The target is the bacterial large ribosomal subunit protein uL24.

Target sequence: MHVKKDDKVIVISGKDKGSIGKVIKGFPKENRVIVENVNVRKKHLKATNQMQQAGIVEEACPIDASNVLLYCDTCKKGVRAGVKVNDGKKERYCKKCNATFK

Starting binder sequence: SETERFIRANRRVLRWERKDYREVLRYYREALRKYRKGINREFYRKFLRDLEEIIRFDREYIRAIKRIIRELEAELAEEEAEEHHH

Folding the sequences together gives this model.
Amino acid sequence: MHVKKDDKVIVISGKDKGSIGKVIKGFPKENRVIVENVNVRKKHLKATNQMQQAGIVEEACPIDASNVLLYCDTCKKGVRAGVKVNDGKKERYCKKCNATFK
Amino acid sequence: SETERFIRANRRVLRWERKDYREVLRYYREALRKYRKGINREFYRKFLRDLEEIIRFDREYIRAIKRIIRELEAELAEEEAEEHHH
Repeated sequence: MHVKKDDKVIVISGKDKGSIGKVIKGFPKENRVIVENVNVRKKHLKATNQMQQAGIVEEACPIDASNVLLYCDTCKKGVRAGVKVNDGKKERYCKKCNATFK
Repeated sequence: SETERFIRANRRVLRWERKDYREVLRYYREALRKYRKGINREFYRKFLRDLEEIIRFDREYIRAIKRIIRELEAELAEEEAEEHHH
């Protein structure tokens, strides 16, 4: 999966297209991600006692990872990342401007 | 193509959202039964109102994703037509 927890991403397709946020959680085997303030839905808590008392909560729900790109602050747009090896260490970099991602 | 990839991605999103929506509908039906039986009517009246709000939002979200998929499918058809005319 091309993004991981704590990456800054932009949504490039779907209901939330254009939204920028941080990856809260990734699900690599399902190709899904949860992005801060993206796909926010109203939910009831699942436990029966909680449902009877807790009411509605809002939470960011998963979207497909193919709908996001890494956001490059230098280029100010969604970009694809390259990988290079420097002295035995893998580094992700912006393919547009060669800035390194952490 | 990129358009085909977005269609598949949004179809996956639609599947997941429909699953969650069906679960909300199940909760609504159960709450309605208890309300009609007079079980804890004040609680279930409020709970039903909350669930109706969620159902409305979920319906609108599902409609929006379906519309986005249709637009992507039309875009794909145009891309394929242009490739055959060049």

Every structure here is a prediction, and every statement about binding is inferred from those models, with nothing measured.

The first mutant carries p.Trp16Lys in the binder's first helix, and it underperforms the starting design in silico by a wide margin. Trp16 rests against the target's Arg32, Ile63 and Asp64, whereas with lysine the binder has no reliable placement. A thin, flexible chain probably cannot replace the broad face of the indole, and it also brings a positive charge toward that arginine. The tryptophan stays.

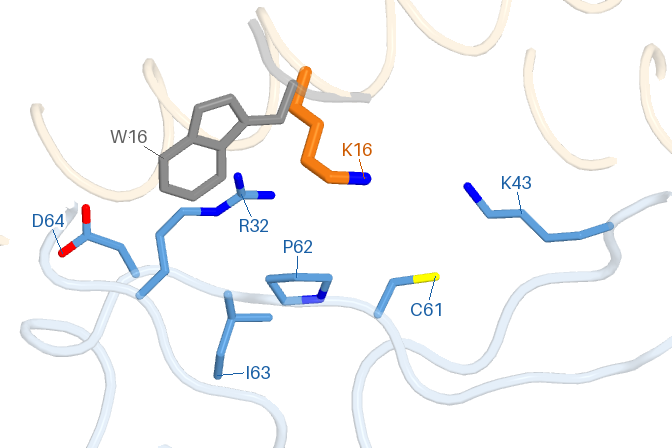
The p.Trp16Lys mutant is laid onto the earlier pose near target Arg32, Ile63 and Asp64, with the old side chain gray, the new one orange and target residues blue. Throughout, dashed lines are the polar contacts of just the one model drawn; a bond that most other predictions lack is treated as absent in the text.

One residue along, p.Glu17Thr is strongly disfavored by the calculation. In the starting design, Glu17 hydrogen-bonds to target Asn39 and lies against target Arg41, forming a salt bridge. Threonine is shorter and uncharged, and the mutant yields no convincing complex. In this background the binder seems to depend on those polar links, so the starting design is kept.

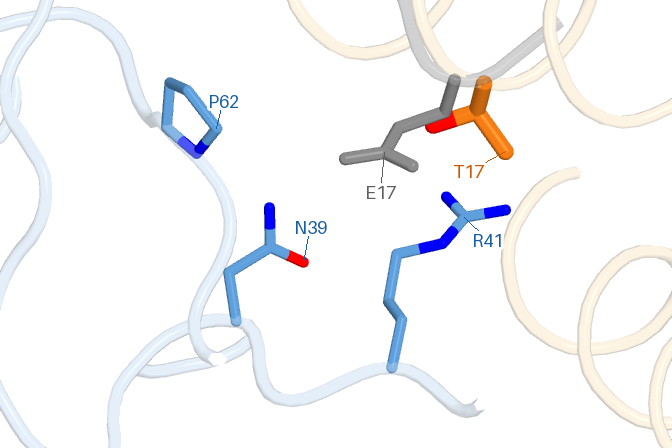
The p.Glu17Thr substitution is overlaid on the earlier pose beside target Asn39, Arg41 and Pro62.

Pairing p.Asn10Leu with p.Tyr61Leu is predicted to be severely damaging. Binder Asn10 hydrogen-bonds to the target's Ser13 and Asn67, while Tyr61, on the binder's second helix, leans on target Lys15 and hydrogen-bonds to target Asn39. Leucine side chains can make none of these bonds, which may be why the model no longer settles on a binding mode. The two effects cannot be separated, and both substitutions are dropped.

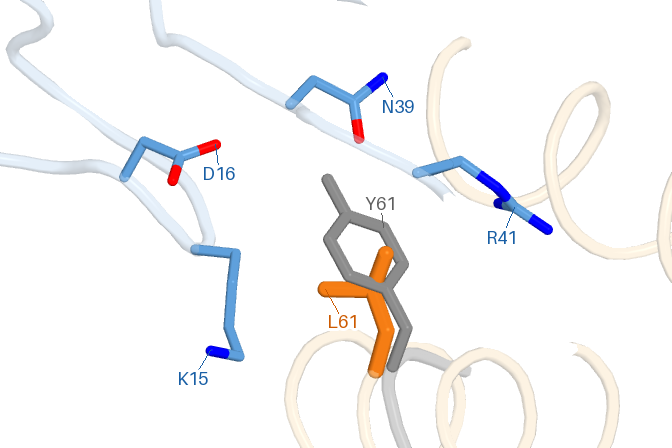
The p.Tyr61Leu substitution is placed on the earlier pose with target Lys15, Asn39 and Arg41.

With p.Ile65Glu, in the second helix, the mutant far outperforms the starting design in silico and becomes the best design so far. Isoleucine only grazes target Lys15, but glutamate forms a salt bridge with it, a plausible source of the gain. The neighbors rearrange too. Binder Glu17 gives up its hydrogen bond to target Asn39 and its bridge to target Arg41, pairing with Lys15 instead. Binder Tyr61 moves its hydrogen bond from Asn39 to the backbone of target Val40 and settles against Arg41.

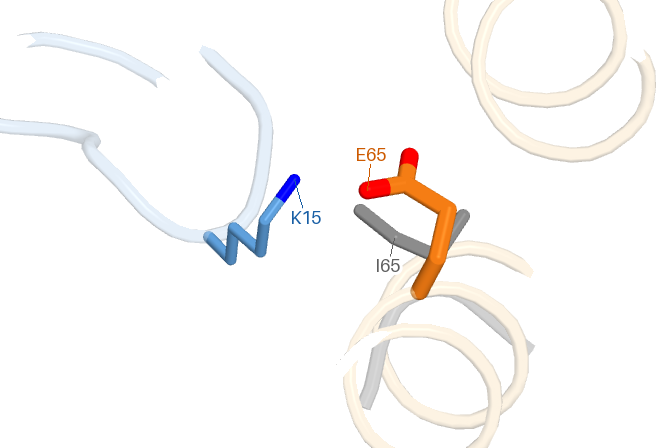
The p.Ile65Glu substitution is shown beside target Lys15.

Added to that design, p.Phe57Ser is computed to be highly favorable and is carried forward. Both the ring and the serine touch target Lys42, so the local contacts say little about why. Elsewhere, binder Phe43 and Phe47 gain contact with target Met51, while binder Asp58 loses its salt bridge to target Arg41. Removing a bulky ring may let the second helix seat itself differently.

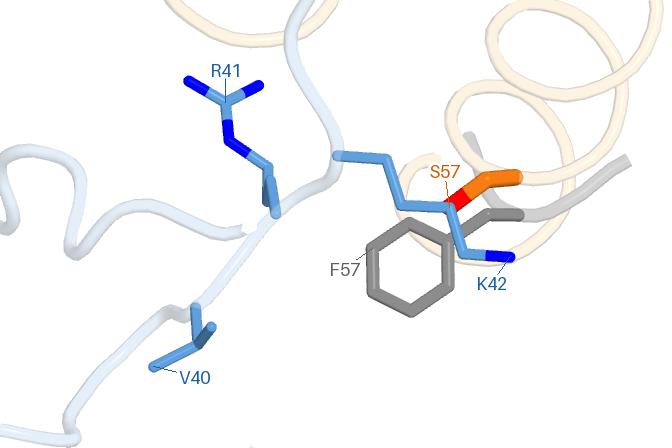
The p.Phe57Ser substitution appears with target Val40, Arg41 and Lys42.

The substitution p.Tyr61Val is predicted to be tolerated, about level with the best design so far, and is not adopted. Tyrosine touches the target's Lys15, Val40 and Arg41 and bonds to the Val40 backbone; valine keeps only the Arg41 contact. Binder Glu65 loses its bridge to Lys15 and binder Phe47 leaves target Met51, but Arg41 gains a contact from binder Glu17 and a salt bridge from binder Asp58. These exchanges may roughly cancel.

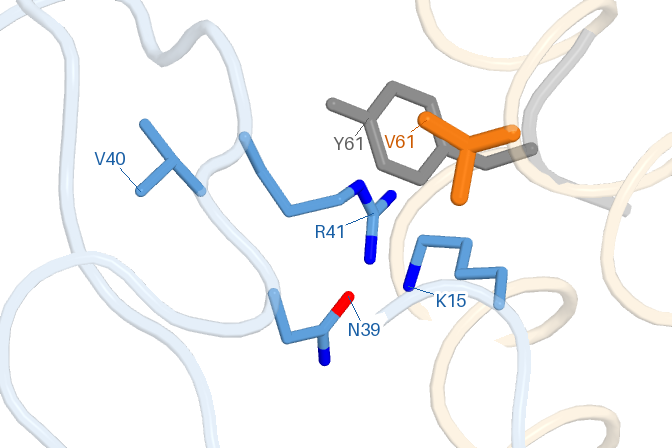
The p.Tyr61Val substitution is drawn among target Lys15, Val40 and Arg41.

The p.Glu53Trp mutant underperforms in silico. Binder Glu53 makes a salt bridge with target Lys42 and touches target Ile56. Tryptophan lies against both residues but cannot pair with the lysine's charge, which suggests that the ionic interaction is worth more here than added nonpolar surface. Glutamate is retained.

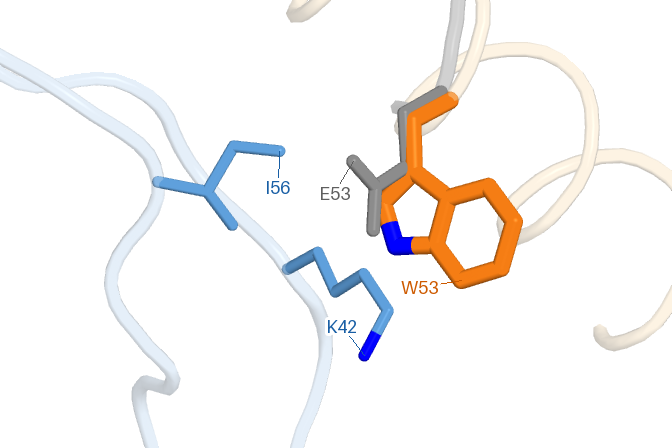
The p.Glu53Trp substitution is shown against target Lys42 and Ile56.

Combining p.Glu17Thr and p.Tyr61Val is favored by the calculation, and both enter the best design so far. Binder residue 17 loses its salt bridge to target Lys15 and now only brushes target Arg41. Binder Val61 touches Lys15, without the tyrosine's other contacts or its hydrogen bond. Meanwhile binder Asp20 comes to lie against Arg41 and binder Asp58 regains its bridge to it, although binder Phe47 parts from target Met51.

Alone, the threonine is strongly disfavored in the starting design and the valine is neutral in this background. Perhaps the two smaller side chains together give the aspartates better access to the arginine, or perhaps the intervening substitutions have made Glu17 dispensable. Either way, a verdict on one substitution need not survive a change of neighbors.

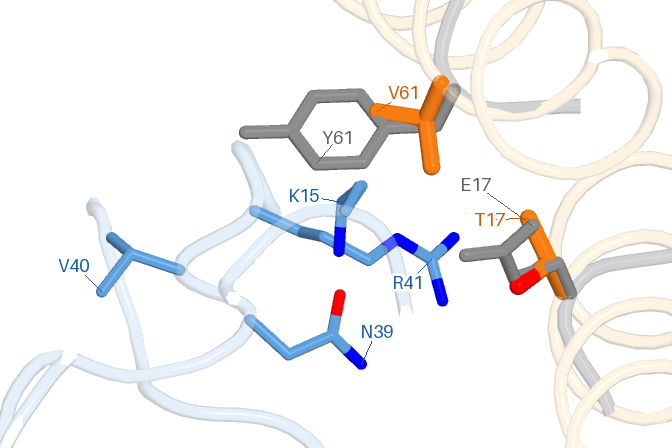
The p.Glu17Thr and p.Tyr61Val substitutions appear with target Lys15, Asn39, Val40 and Arg41.

Shortening a second-helix side chain with p.Ile54Val is computed to be neutral. Binder Ile54 nestles among the target's Lys42, Lys43, His44 and Ile56, and valine, one carbon smaller, only skims them. Binder Leu51 picks up a contact with His44, which may make up for the looser fit. The design keeps its isoleucine.

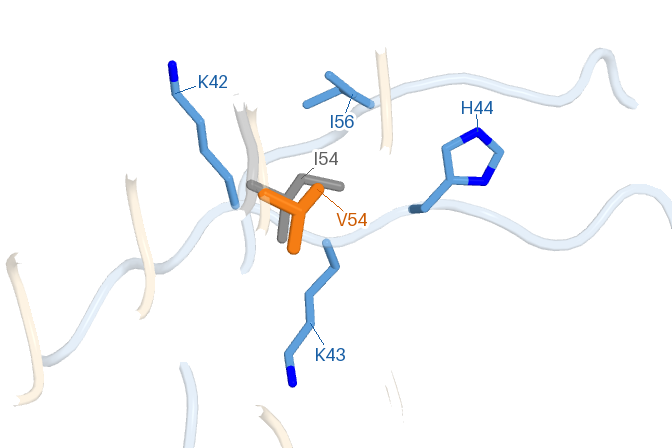
The p.Ile54Val substitution is shown with target Lys42, Lys43, His44 and Ile56.

The calculation heavily disfavors the mutant carrying p.Asn10Tyr and p.Asp20Glu, and it is set aside. Beforehand, binder Asn10 bonds to target Ser13 and Asn67, and binder Asp20 bridges target Arg41 and Lys43; afterward there is no trustworthy complex to inspect. Glutamate preserves the charge, so the large ring in place of a compact amide is the likelier culprit, though this pair alone cannot establish that.

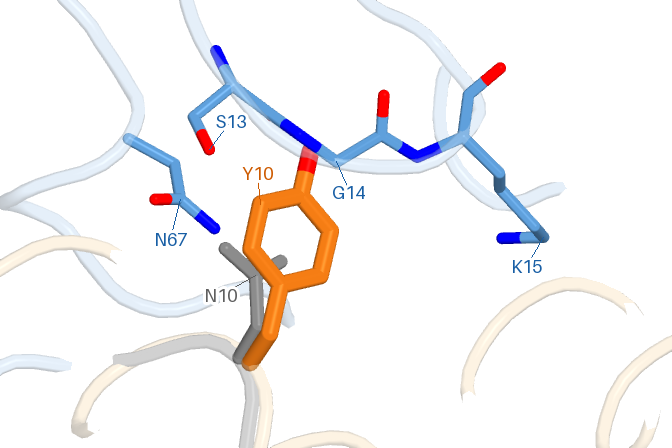
The p.Asn10Tyr substitution is superposed on the earlier pose near target Ser13, Gly14, Lys15 and Asn67.

On its own, p.Asp50Gln is predicted to be very damaging. Asp50, in the binder's second helix, hydrogen-bonds to target His44 and sits against both that histidine and target Ile56. With glutamine, the binder's position becomes uncertain. Since glutamine can also hydrogen-bond, aspartate's shorter reach or its negative charge near this basic stretch of the target probably matters. Asp50 stays.

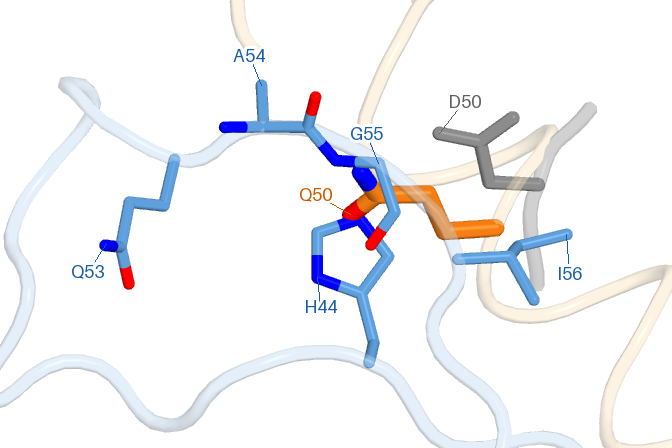
The p.Asp50Gln substitution is laid onto the earlier pose beside target His44, Gly55 and Ile56.

Together, p.Arg12Asn and p.Val61Glu are predicted to be tolerated, with no clear gain, so neither is kept. At binder position 12, a salt bridge to target Asp64 becomes a hydrogen bond. At binder position 61, simple contact with target Lys15 becomes a salt bridge, and the glutamate also reaches target Arg41. One ion pair may be paying for the other, or each change may matter little.

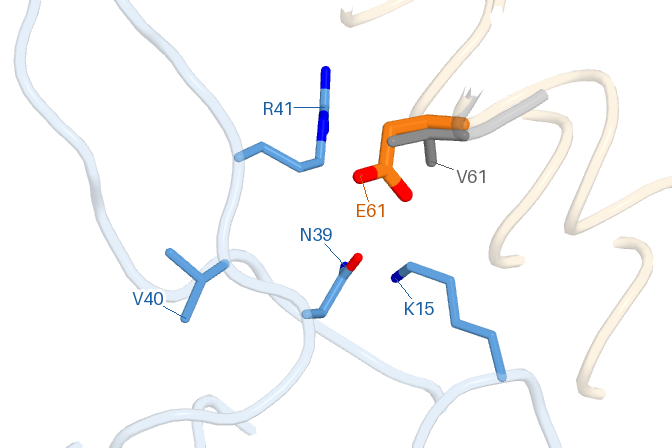
The p.Val61Glu substitution is drawn with target Lys15, Asn39, Val40 and Arg41.

The charge reversal p.Asp58Lys is computed to be highly unfavorable and is discarded. Binder Asp58 forms a salt bridge with target Arg41, and the lysine mutant cannot be placed with any confidence. The target runs Arg41, Lys42, Lys43 along this strand, so the substitution most likely turns attraction into repulsion.

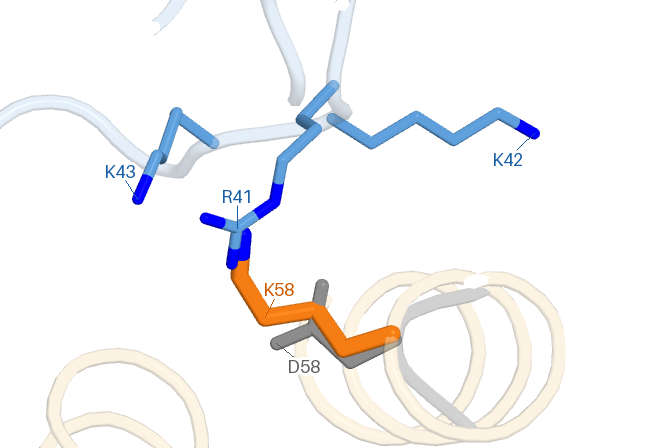
The p.Asp58Lys substitution is overlaid on the earlier pose with target Arg41, Lys42 and Lys43.

Back in the first helix, a mutant with p.Arg12Lys and p.Val13Lys greatly underperforms the best design so far in silico. Binder Arg12 pairs with target Asp64, and binder Val13 fits against target Ile63 and Asp64. The double lysine gives no dependable binding mode. Lysine at 12 could in principle keep the ion pair, so a long, charged chain at the valine's close contact is the more suspect change, but neither is tested alone. Both are left behind.

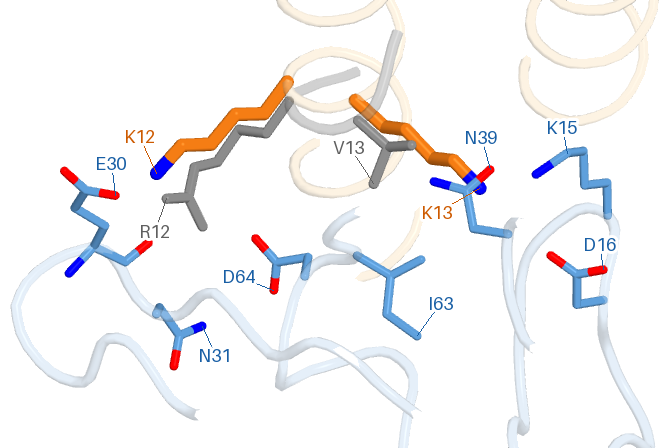
The p.Arg12Lys and p.Val13Lys substitutions are set on the earlier pose near target Glu30, Asn31, Ile63 and Asp64.

Made singly, p.Asp20Glu is neither favored nor disfavored by the calculation. Glutamate keeps both salt bridges, to target Arg41 and Lys43, though it no longer lies against the arginine as aspartate does. Binder Val61 gains contact with Arg41, and binder Trp16 loses contact with target Pro62. Charge appears to count more than length here, which points to p.Asn10Tyr as the main problem in the earlier pair. Aspartate remains in place.

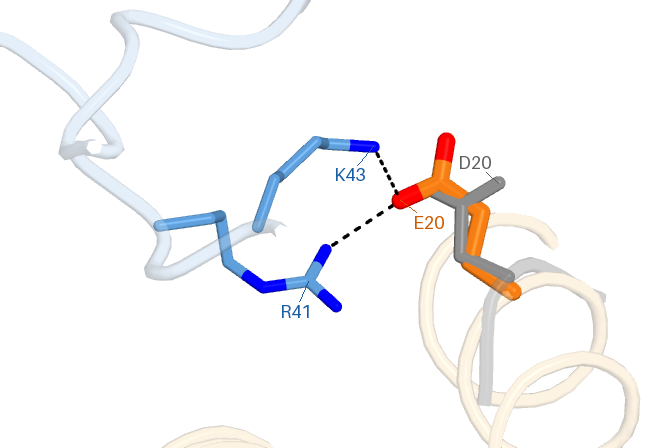
The p.Asp20Glu substitution is shown with target Arg41 and Lys43.

Introducing p.Asn10Ile alongside p.Ile54Arg is predicted to be severely damaging, and neither is retained. No well-defined complex emerges. Isoleucine cannot reproduce the asparagine's hydrogen bonds to target Ser13 and Asn67, and arginine would put a large cation where binder Ile54 meets the target's Lys42, Lys43, His44 and Ile56. Either could account for the result.

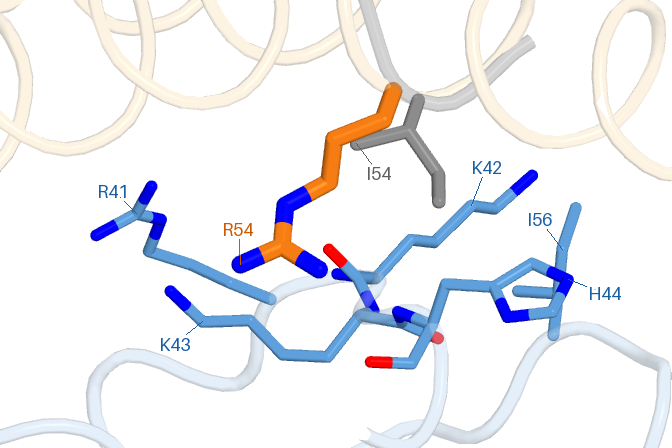
The p.Ile54Arg substitution is superposed on the earlier pose among target Lys42, Lys43, His44 and Ile56.

With p.Lys46Arg, the mutant performs about the same in silico as the best design so far. Neither side chain at this second-helix position makes a lasting contact with the target, and the charge is unchanged, so little effect is expected. The lysine is kept.

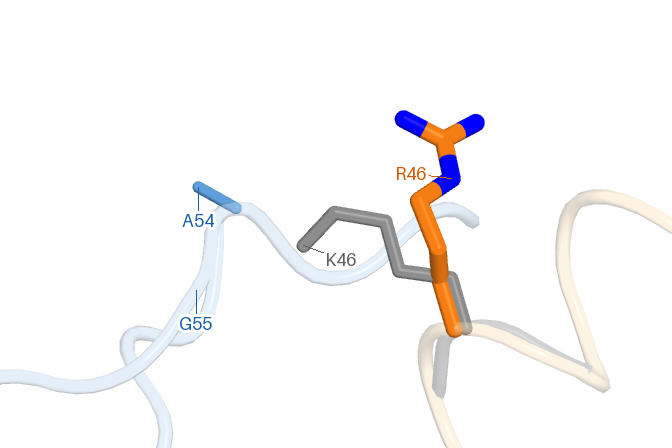
The p.Lys46Arg substitution appears with target Ala54 and Gly55.

Near the binder's amino terminus, p.Phe6Glu is strongly disfavored by the calculation and is not taken up. The Phe6 ring covers target Ile12 and Ser13, and with glutamate the model finds no secure arrangement of the two proteins. A carboxylate is costly to remove from water and is probably a poor partner for the isoleucine's nonpolar surface.

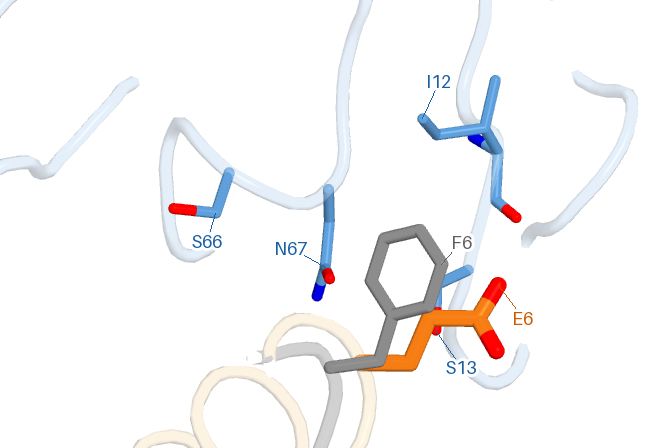
The p.Phe6Glu substitution is placed on the earlier pose near target Ile12, Ser13, Ser66 and Asn67.

The best design overall carries p.Glu17Thr, p.Phe57Ser, p.Tyr61Val and p.Ile65Glu, and it far outperforms the starting design in silico, with a confidently predicted interface.

Final binder sequence: SETERFIRANRRVLRWTRKDYREVLRYYREALRKYRKGINREFYRKFLRDLEEIIRSDREVIRAEKRIIRELEAELAEEEAEEHHH

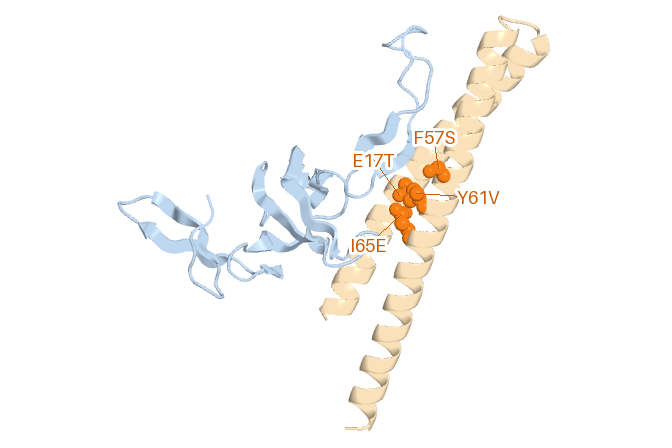
The whole final complex is shown with the target pale blue, the binder pale orange and the side chains that differ from the start as orange spheres.

The predictions favor a binder that meets this target's basic strand with acidic side chains. Binder Asp20, Glu53 and Asp58 pair with the target's Arg41, Lys42 and Lys43 cluster, and binder Asp50 bonds to the adjoining His44. Position 20 accepts either acid, whereas glutamine at 50, tryptophan at 53 and lysine at 58 are disfavored. Glutamate is also strongly preferred to isoleucine at binder position 65, near target Lys15, although that salt bridge is not among the final model's main contacts.

Along the binder's first helix, the models favor aromatic rings at 6 and 16, over target Ile12 and Ile63 respectively. They also appear to favor a compact hydrogen-bonding residue at binder position 10 and modest nonpolar residues at 13 and, on the second helix, 54, though the losses at these positions all come from double mutants. Bulk is not needed everywhere: serine is preferred to phenylalanine at binder position 57, and Thr17 with Val61 is favored in a binder already carrying Ser57 and Glu65. What the predictions argue against is adding positive charge opposite the basic strand, putting charges in place of the first helix's nonpolar contacts, and trading well-placed hydrogen bonds or salt bridges for hydrophobic bulk.